A tryptophan, presented on a helix close to a lysine and an arginine, is the most distinctive residue of the site considered here on an AlpA family phage regulatory protein. The binder is a 93-residue minibinder. All structures and effects described below are a structural model's predictions, plausible but not verified by measurement.

Target sequence: MIEKYYRVKDLVNYPERPAKDYVDRSGRRRRLSHKPASTGLLNIAESTFWKMIRRGDFPEPTYLTASMPTWKESQIKQWLEQKGKQVA

Starting binder: SDKIVSAKEMKKALKKFKKAGKDQKKRDKARKDFLKALGLEDEEDEVGNLLQYVQPSGQVDKFAEKVLEYMGGQDVSSEELRLILLELRDEFQ

Here is the predicted structure of the unmutated complex.
């Protein structure tokens, strides 16, 4: 069985972002697209996740492509178990 | 305030941003300096999260290309840059 890999967007929560129409300085009409709210596996805000990364408090990623950090399910489970022991 | 950023200023800011390398302290400073140079001295919000994603993932060169592409050779305001960066975030997730 191939182990499941998770991307940042699979792990963290995102708030809803309403669409916004605007005109750039060249006169071109542009649109910031709507994005629905979503909840990730860790149920934490994206900013909280990046704070954890900066502190070294999350496992090192495996890059599936040069540009795509991912984490194995086993890495995440092990990390969660370790955090449960520290909180107790 | 709504700062106007030229393509030349953006290229300079991106060049400095790319020099942070792999050291986390240098990355944090580079991110904050980049935002300040663009008049986006906001904290750890949607734009800040994009920058933190770009640096660790090794996508800084692609990010730089896309930012300049979206500017289209035009001078842009900080608010326009914020909107551009939010759209780019969708591409880098």
């Amino acid at each position: 069985m191939i182990e499941k890999y998770y991307r940042v967007k699979d792990l963290v929560n995102y708030p809803e972002r309403p669409a916004k129409d605007y005109v750039d300085r060249s006169g071109r009409r542009r649109r910031l697209s709507h994005k629905p709210a979503s909840t990730g596996l860790l149920n934490i805000a994206e900013s909280t996740f990046w704070k954890m990364i900066r502190r070294g408090d999350f496992p090192e990623p495996t890059y599936l492509t040069a540009s795509m950090p991912t984490w194995k399910e086993s890495q995440i489970k092990q990390w969660l178990e370790q955090k449960g022991k520290q909180v107790a | 305030s709504d700062k106007i950023v030229s393509a030349k200023e953006m290229k300079k800011a991106l060049k400095k941003f790319k020099k942070a390398g792999k050291d986390q302290k240098k990355r944090d400073k580079a991110r904050k300096d980049f935002l300040k140079a663009l008049g986006l001295e906001d904290e750890e919000d949607e734009v800040g999260n994009l920058l933190q994603y770009v640096q660790p993932s090794g996508q800084v060169d692609k990010f730089a290309e896309k930012v300049l592409e979206y500017m289209g050779g035009q001078d842009v305001s900080s608010e326009e840059l914020r909107l551009i960066l939010l759209e780019l975030r969708d591409e880098f997730q």

At the start, binder helix 3 lies against that tryptophan, target W50, while helix 5 runs along a largely basic surface that includes target R17, K20, R25 and K35. Each trial makes replacements in the reference, the best binder so far, and is compared with it.

Trial 1, E79W/E80R, replaces helix 5 glutamates that respectively form a salt bridge with target K20 and hydrogen-bond to the backbone of target R25. According to the structural model, the pair decreases binding. No reliable pose emerges, but losing negative charge beside basic residues is a plausible cause.

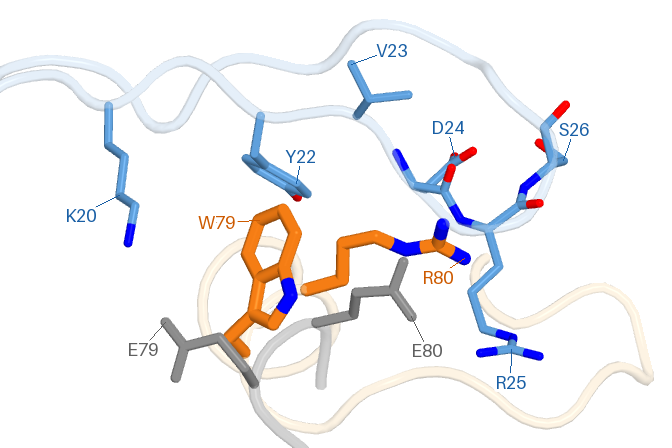
E79W/E80R overlaid on the reference pose near target K20 and R25, with old side chains gray, new ones orange and target residues blue. Each close-up shows one of several predicted models, with close polar atoms joined by dashes; the description keeps to bonds found in a majority of the models.

Trial 2 is N49D/Q52T/L86I. Binder N49 rests on target E46, S47 and W50, binder Q52 touches W50 and hydrogen-bonds to R54, and binder L86 meets R17 and L32. Per the model, the combination probably lowers affinity. Its placement is uncertain; repulsion between the new aspartate and target E46 may contribute.

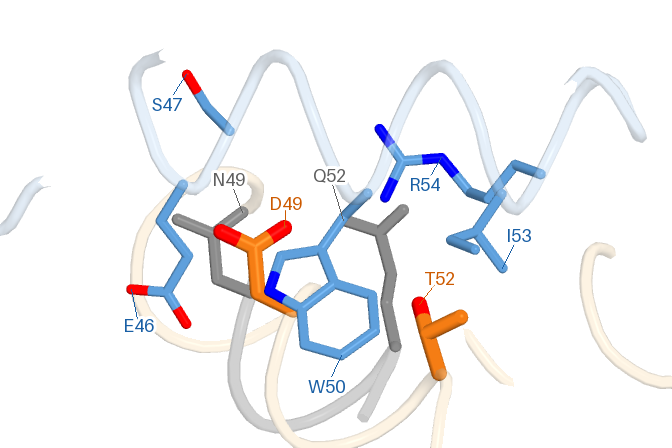
N49D and Q52T beside target E46, S47, W50 and R54.

Trial 3, Y53V/R89Y, alters a helix 3 tyrosine lying on target V8 and W50, and a helix 5 arginine that touches target Y14 and pairs with E46. The prediction reads as a probable gain in affinity, and this variant becomes the reference. Binder V53 keeps the W50 contact, Y89 hydrogen-bonds to target E46, and salt bridges appear from binder E44 and E87 to target K51 and R30. The interface may settle differently, though neither replacement can be credited alone.

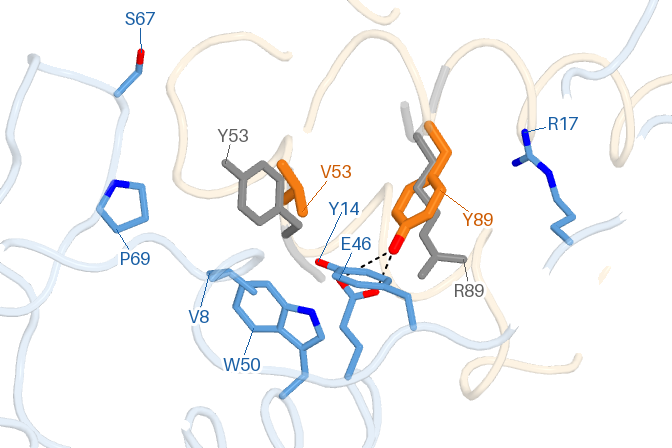
Y53V/R89Y among target V8, Y14, E46 and W50.

Trial 4, D28E, lengthens a helix 2 aspartate that only grazes target R54. The model indicates that binding is essentially unaffected. The glutamate finds no lasting partner, so its extra reach apparently adds nothing.

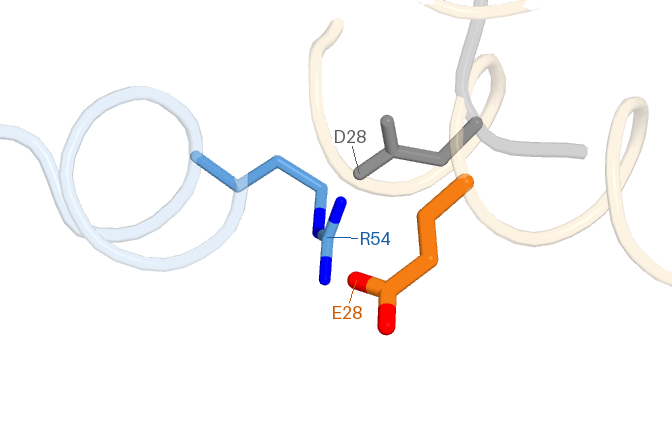
D28E near target R54.

Trial 5, E80R/L86I, changes a glutamate now salt-bridged to target R25 and the leucine against target L32. Predicted affinity falls sharply, and no dependable pose remains. An arginine facing R25 would be repulsive, although β-branched isoleucine may also suit the helix poorly.

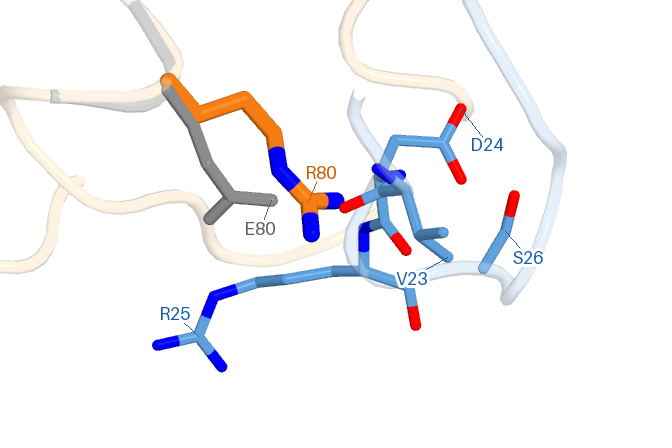
E80R overlaid on the reference pose beside target D24, R25 and S26.

Trial 6, D28N, neutralizes the aspartate at the fringe of target R54. The computed result is a large loss in affinity, without a well-defined complex. The charge may offset repulsion between binder R31 and target R54, but so faint a contact does not explain so large an effect.

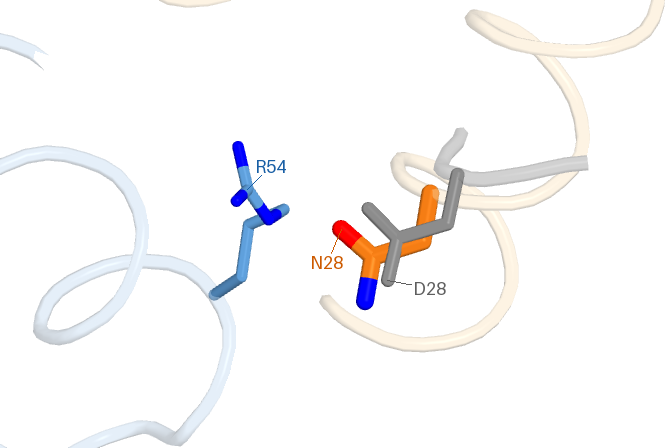
D28N and target R54.

Trial 7, L83W, enlarges a helix 5 leucine seated on target K20 and Y22. According to the model, binding stays about the same. The tryptophan keeps those partners and reaches target L32, suggesting room for bulk but little reward for it.

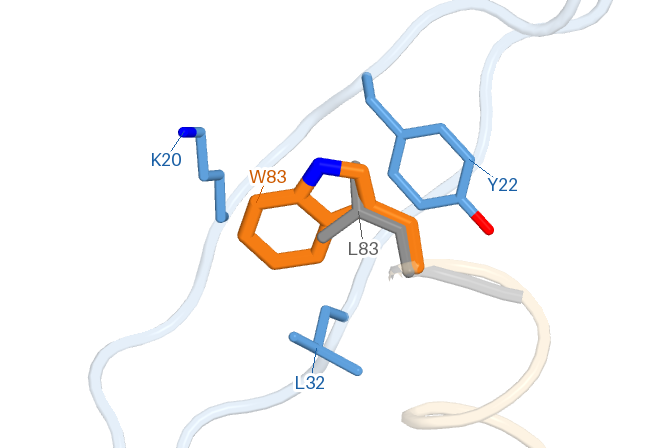
L83W with target K20, Y22 and L32.

Trial 8 is E46D/Q52L/L86E. The binder's own E46 brushes target R17, while its Q52 engages target W50 and R54 and its L86 covers target L32. Per the model, affinity probably drops steeply. The new contacts cannot be assigned, but leucine cannot supply a side-chain hydrogen bond to R54, and glutamate is a poor partner for nonpolar L32.

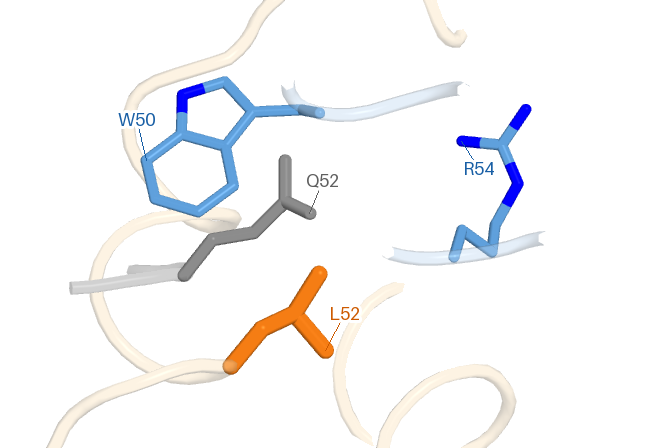
Q52L beside target W50 and R54.

Trial 9, N49M, replaces an asparagine that now hydrogen-bonds to target E46 and touches W50. The prediction points to no real difference in affinity. Methionine lies along target E46 and S47, so packing may compensate for the missing hydrogen bond.

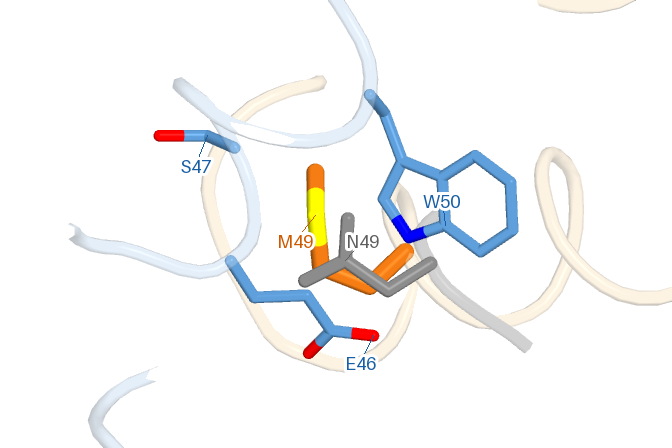
N49M with target E46, S47 and W50.

Trial 10, R31L/Y89I, removes a helix 2 arginine close to the like-charged target R54, and the tyrosine bonded to target E46. In the structural model, binding decreases greatly and no trustworthy pose is found. Any relief of repulsion seems outweighed, perhaps by loss of the tyrosine's hydrogen bond, though either replacement could be responsible.

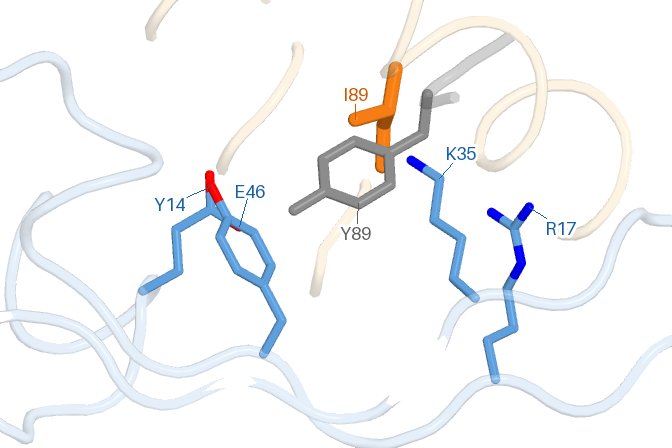
Y89I among target Y14, R17, K35 and E46.

Trial 11, D28Y, puts a ring in place of the aspartate bordering target R54. Modelled affinity is about unchanged. The tyrosine leans on R54, which loses its hydrogen bond to binder Q52, possibly an even exchange. Since neutral tyrosine is tolerated, charge loss alone cannot account for D28N.

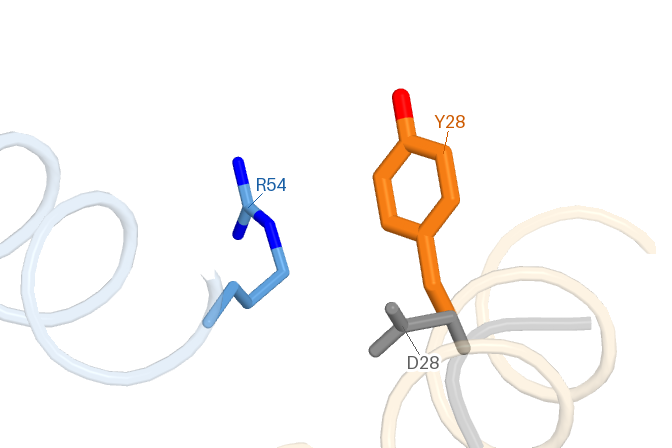
D28Y next to target R54.

Trial 12, L83M, gives a more flexible side chain to the position resting on target K20 and Y22. The computed affinity shows no real change. Like tryptophan, methionine extends to target L32 without benefit, which suggests that leucine already covers this patch adequately.

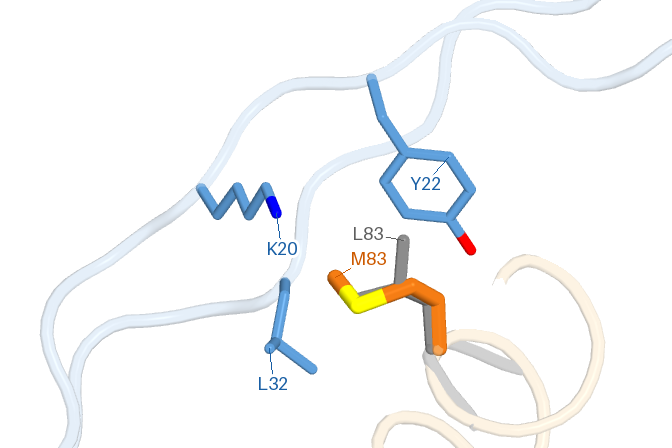
L83M beside target K20, Y22 and L32.

Trial 13, E79V/E87L, replaces the glutamate paired with target K20 and another that pairs with target R30, hydrogen-bonds to Y22 and touches L32. According to the model, binding weakens severely, leaving no credible pose. As in trials 1 and 5, stripping acids from helix 5 probably spoils its match to the basic surface.

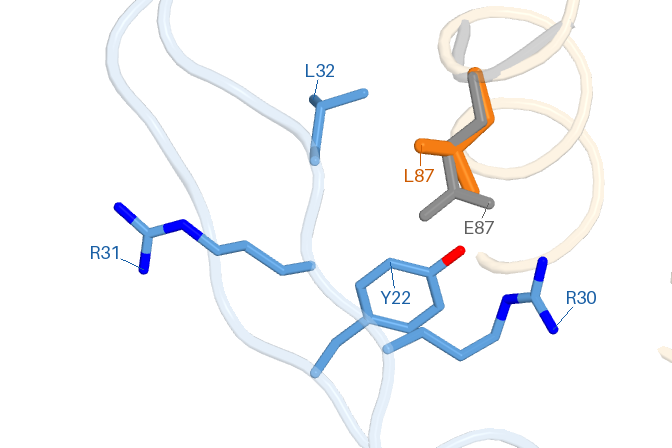
E87L overlaid on the reference pose near target Y22, R30 and L32.

Trial 14 is A13L/Q52N/P56Y. Binder A13, in helix 1, has no stable target contact; in helix 3, Q52 meets target W50 and R54, and P56 scarcely reaches target Y63. Per the model, the combination probably boosts affinity greatly, and it becomes the reference. Binder L13 remains uninvolved, and N52 preserves the glutamine's contacts. Binder Y56 nestles against target W50, I53, P61, P69 and W71, with a backbone hydrogen bond to Y63. Filling this hydrophobic pocket is the likeliest explanation, although P56Y is not tested alone.

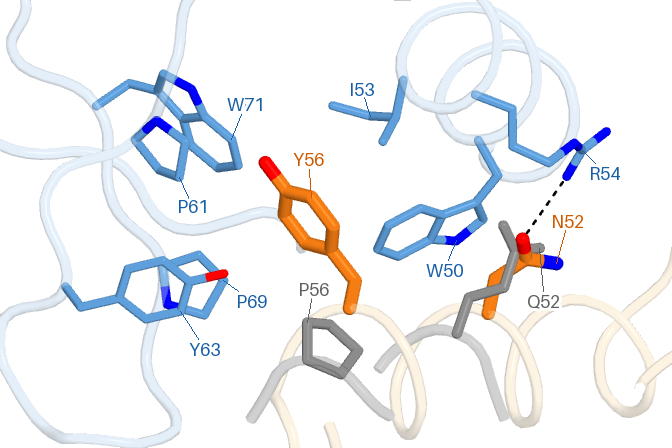
Q52N and P56Y among target W50, I53, R54, P61, Y63, P69 and W71.

Trial 15, V53Y, returns the starting tyrosine to a position where valine touches only target W50. The prediction is a probable gain in affinity, and the variant becomes the reference. The ring again spans target V8 and W50, and this broader packing apparently outweighs hydrogen bonds lost elsewhere. Trial 3 may therefore have gained despite its valine, although the surrounding residues have since changed.

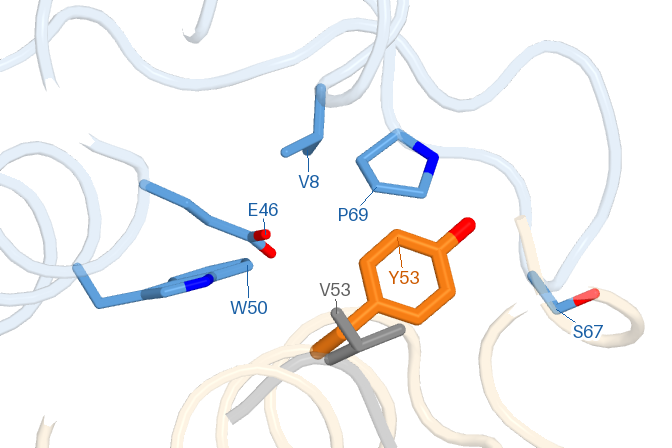
V53Y with target V8, E46 and W50.

Trial 16 is S57L/I84S/Q93D. Binder S57 touches target P69, I84 skims target Y22 and R30, and the terminal Q93 hydrogen-bonds to target Y14 and K35. The model leaves binding about where it was, so the reference stands. Binder L57 stays on P69, S84 remains marginal, and D93 gives up the glutamine's bonds for glancing contact with target R7 and K9. Gains elsewhere, including a salt bridge from binder E46 to target R17, may balance the losses.

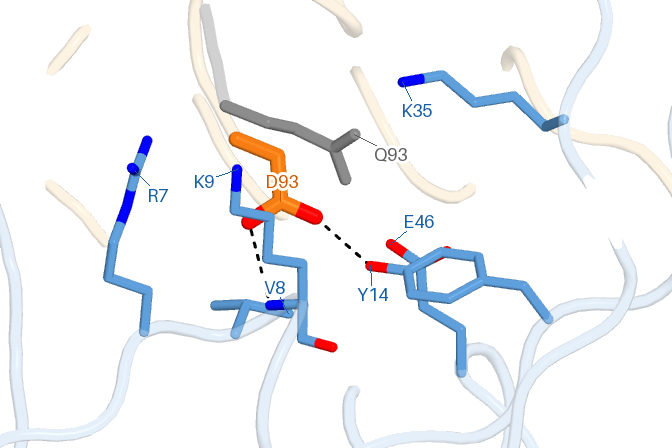
Q93D near target R7, K9, Y14 and K35.

Trial 17, Q74R/V76D/Y89R, changes loop residues that respectively touch target S26 and brush R25, along with the tyrosine bonded to target E46. Per the model, affinity probably does not change, and the reference is kept. Binder R74 brings a like charge near target R25, D76 lies against that arginine, and R89 forms a salt bridge with target E46. The loop charges may cancel, and arginine appears serviceable at position 89, which leaves the source of the gain in trial 3 unresolved.

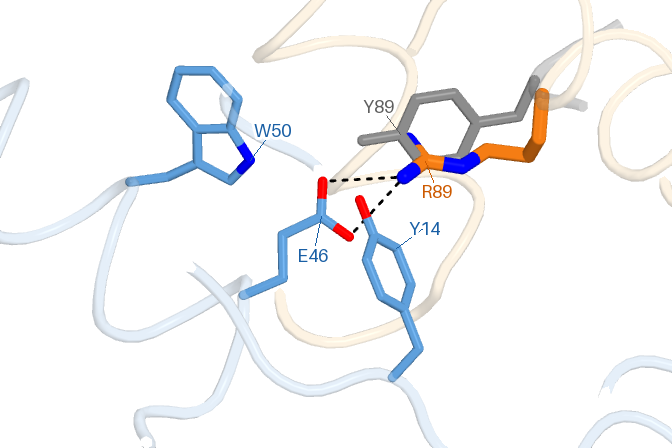
Y89R beside target Y14, E46 and W50.

The best design overall is that of trial 15, carrying A13L/Q52N/P56Y/R89Y relative to the start. It is predicted to bind far better than the starting binder, and its interface is modelled with confidence.

Final binder: SDKIVSAKEMKKLLKKFKKAGKDQKKRDKARKDFLKALGLEDEEDEVGNLLNYVQYSGQVDKFAEKVLEYMGGQDVSSEELRLILLELYDEFQ

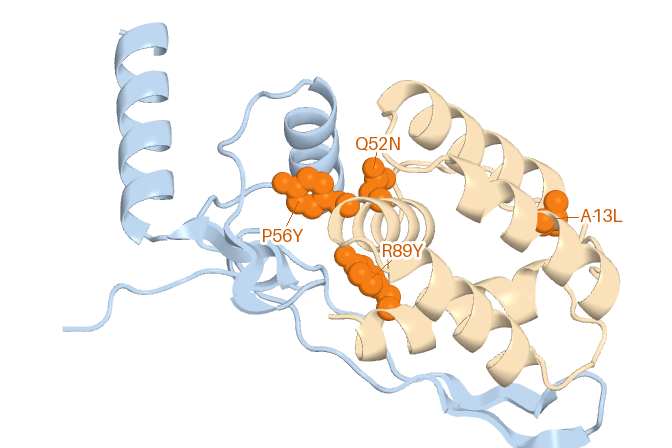
The final complex, with the target pale blue, the binder pale orange and side chains that differ from the start as orange spheres.

The predictions favor a binder whose helix 3 sets aromatic rings around target W50: a tyrosine at position 53 reaching target V8, and another at 56 in the pocket lined by target I53, P61, P69 and W71. At binder position 52 they favor an amide able to hydrogen-bond to target R54; combinations containing threonine or leucine there fare worse.

On helix 5, they favor acids facing the basic surface, with binder E79 at target K20, E80 at R25, E87 near R30, and the unvaried D90 at R17 and K35. Binder position 86 appears best left as leucine against target L32, and 89 as a hydrogen-bond donor to target E46, tyrosine or perhaps arginine. Extra bulk at binder 83 and methionine at 49 are tolerated without predicted gain. The changes to avoid, judged mostly from combined replacements, are removing or reversing the helix 5 charges, putting an acid against target E46 or L32, and placing nonpolar side chains at 52 or 89. Asparagine at binder position 28 is also disfavored, for reasons the contacts do not reveal.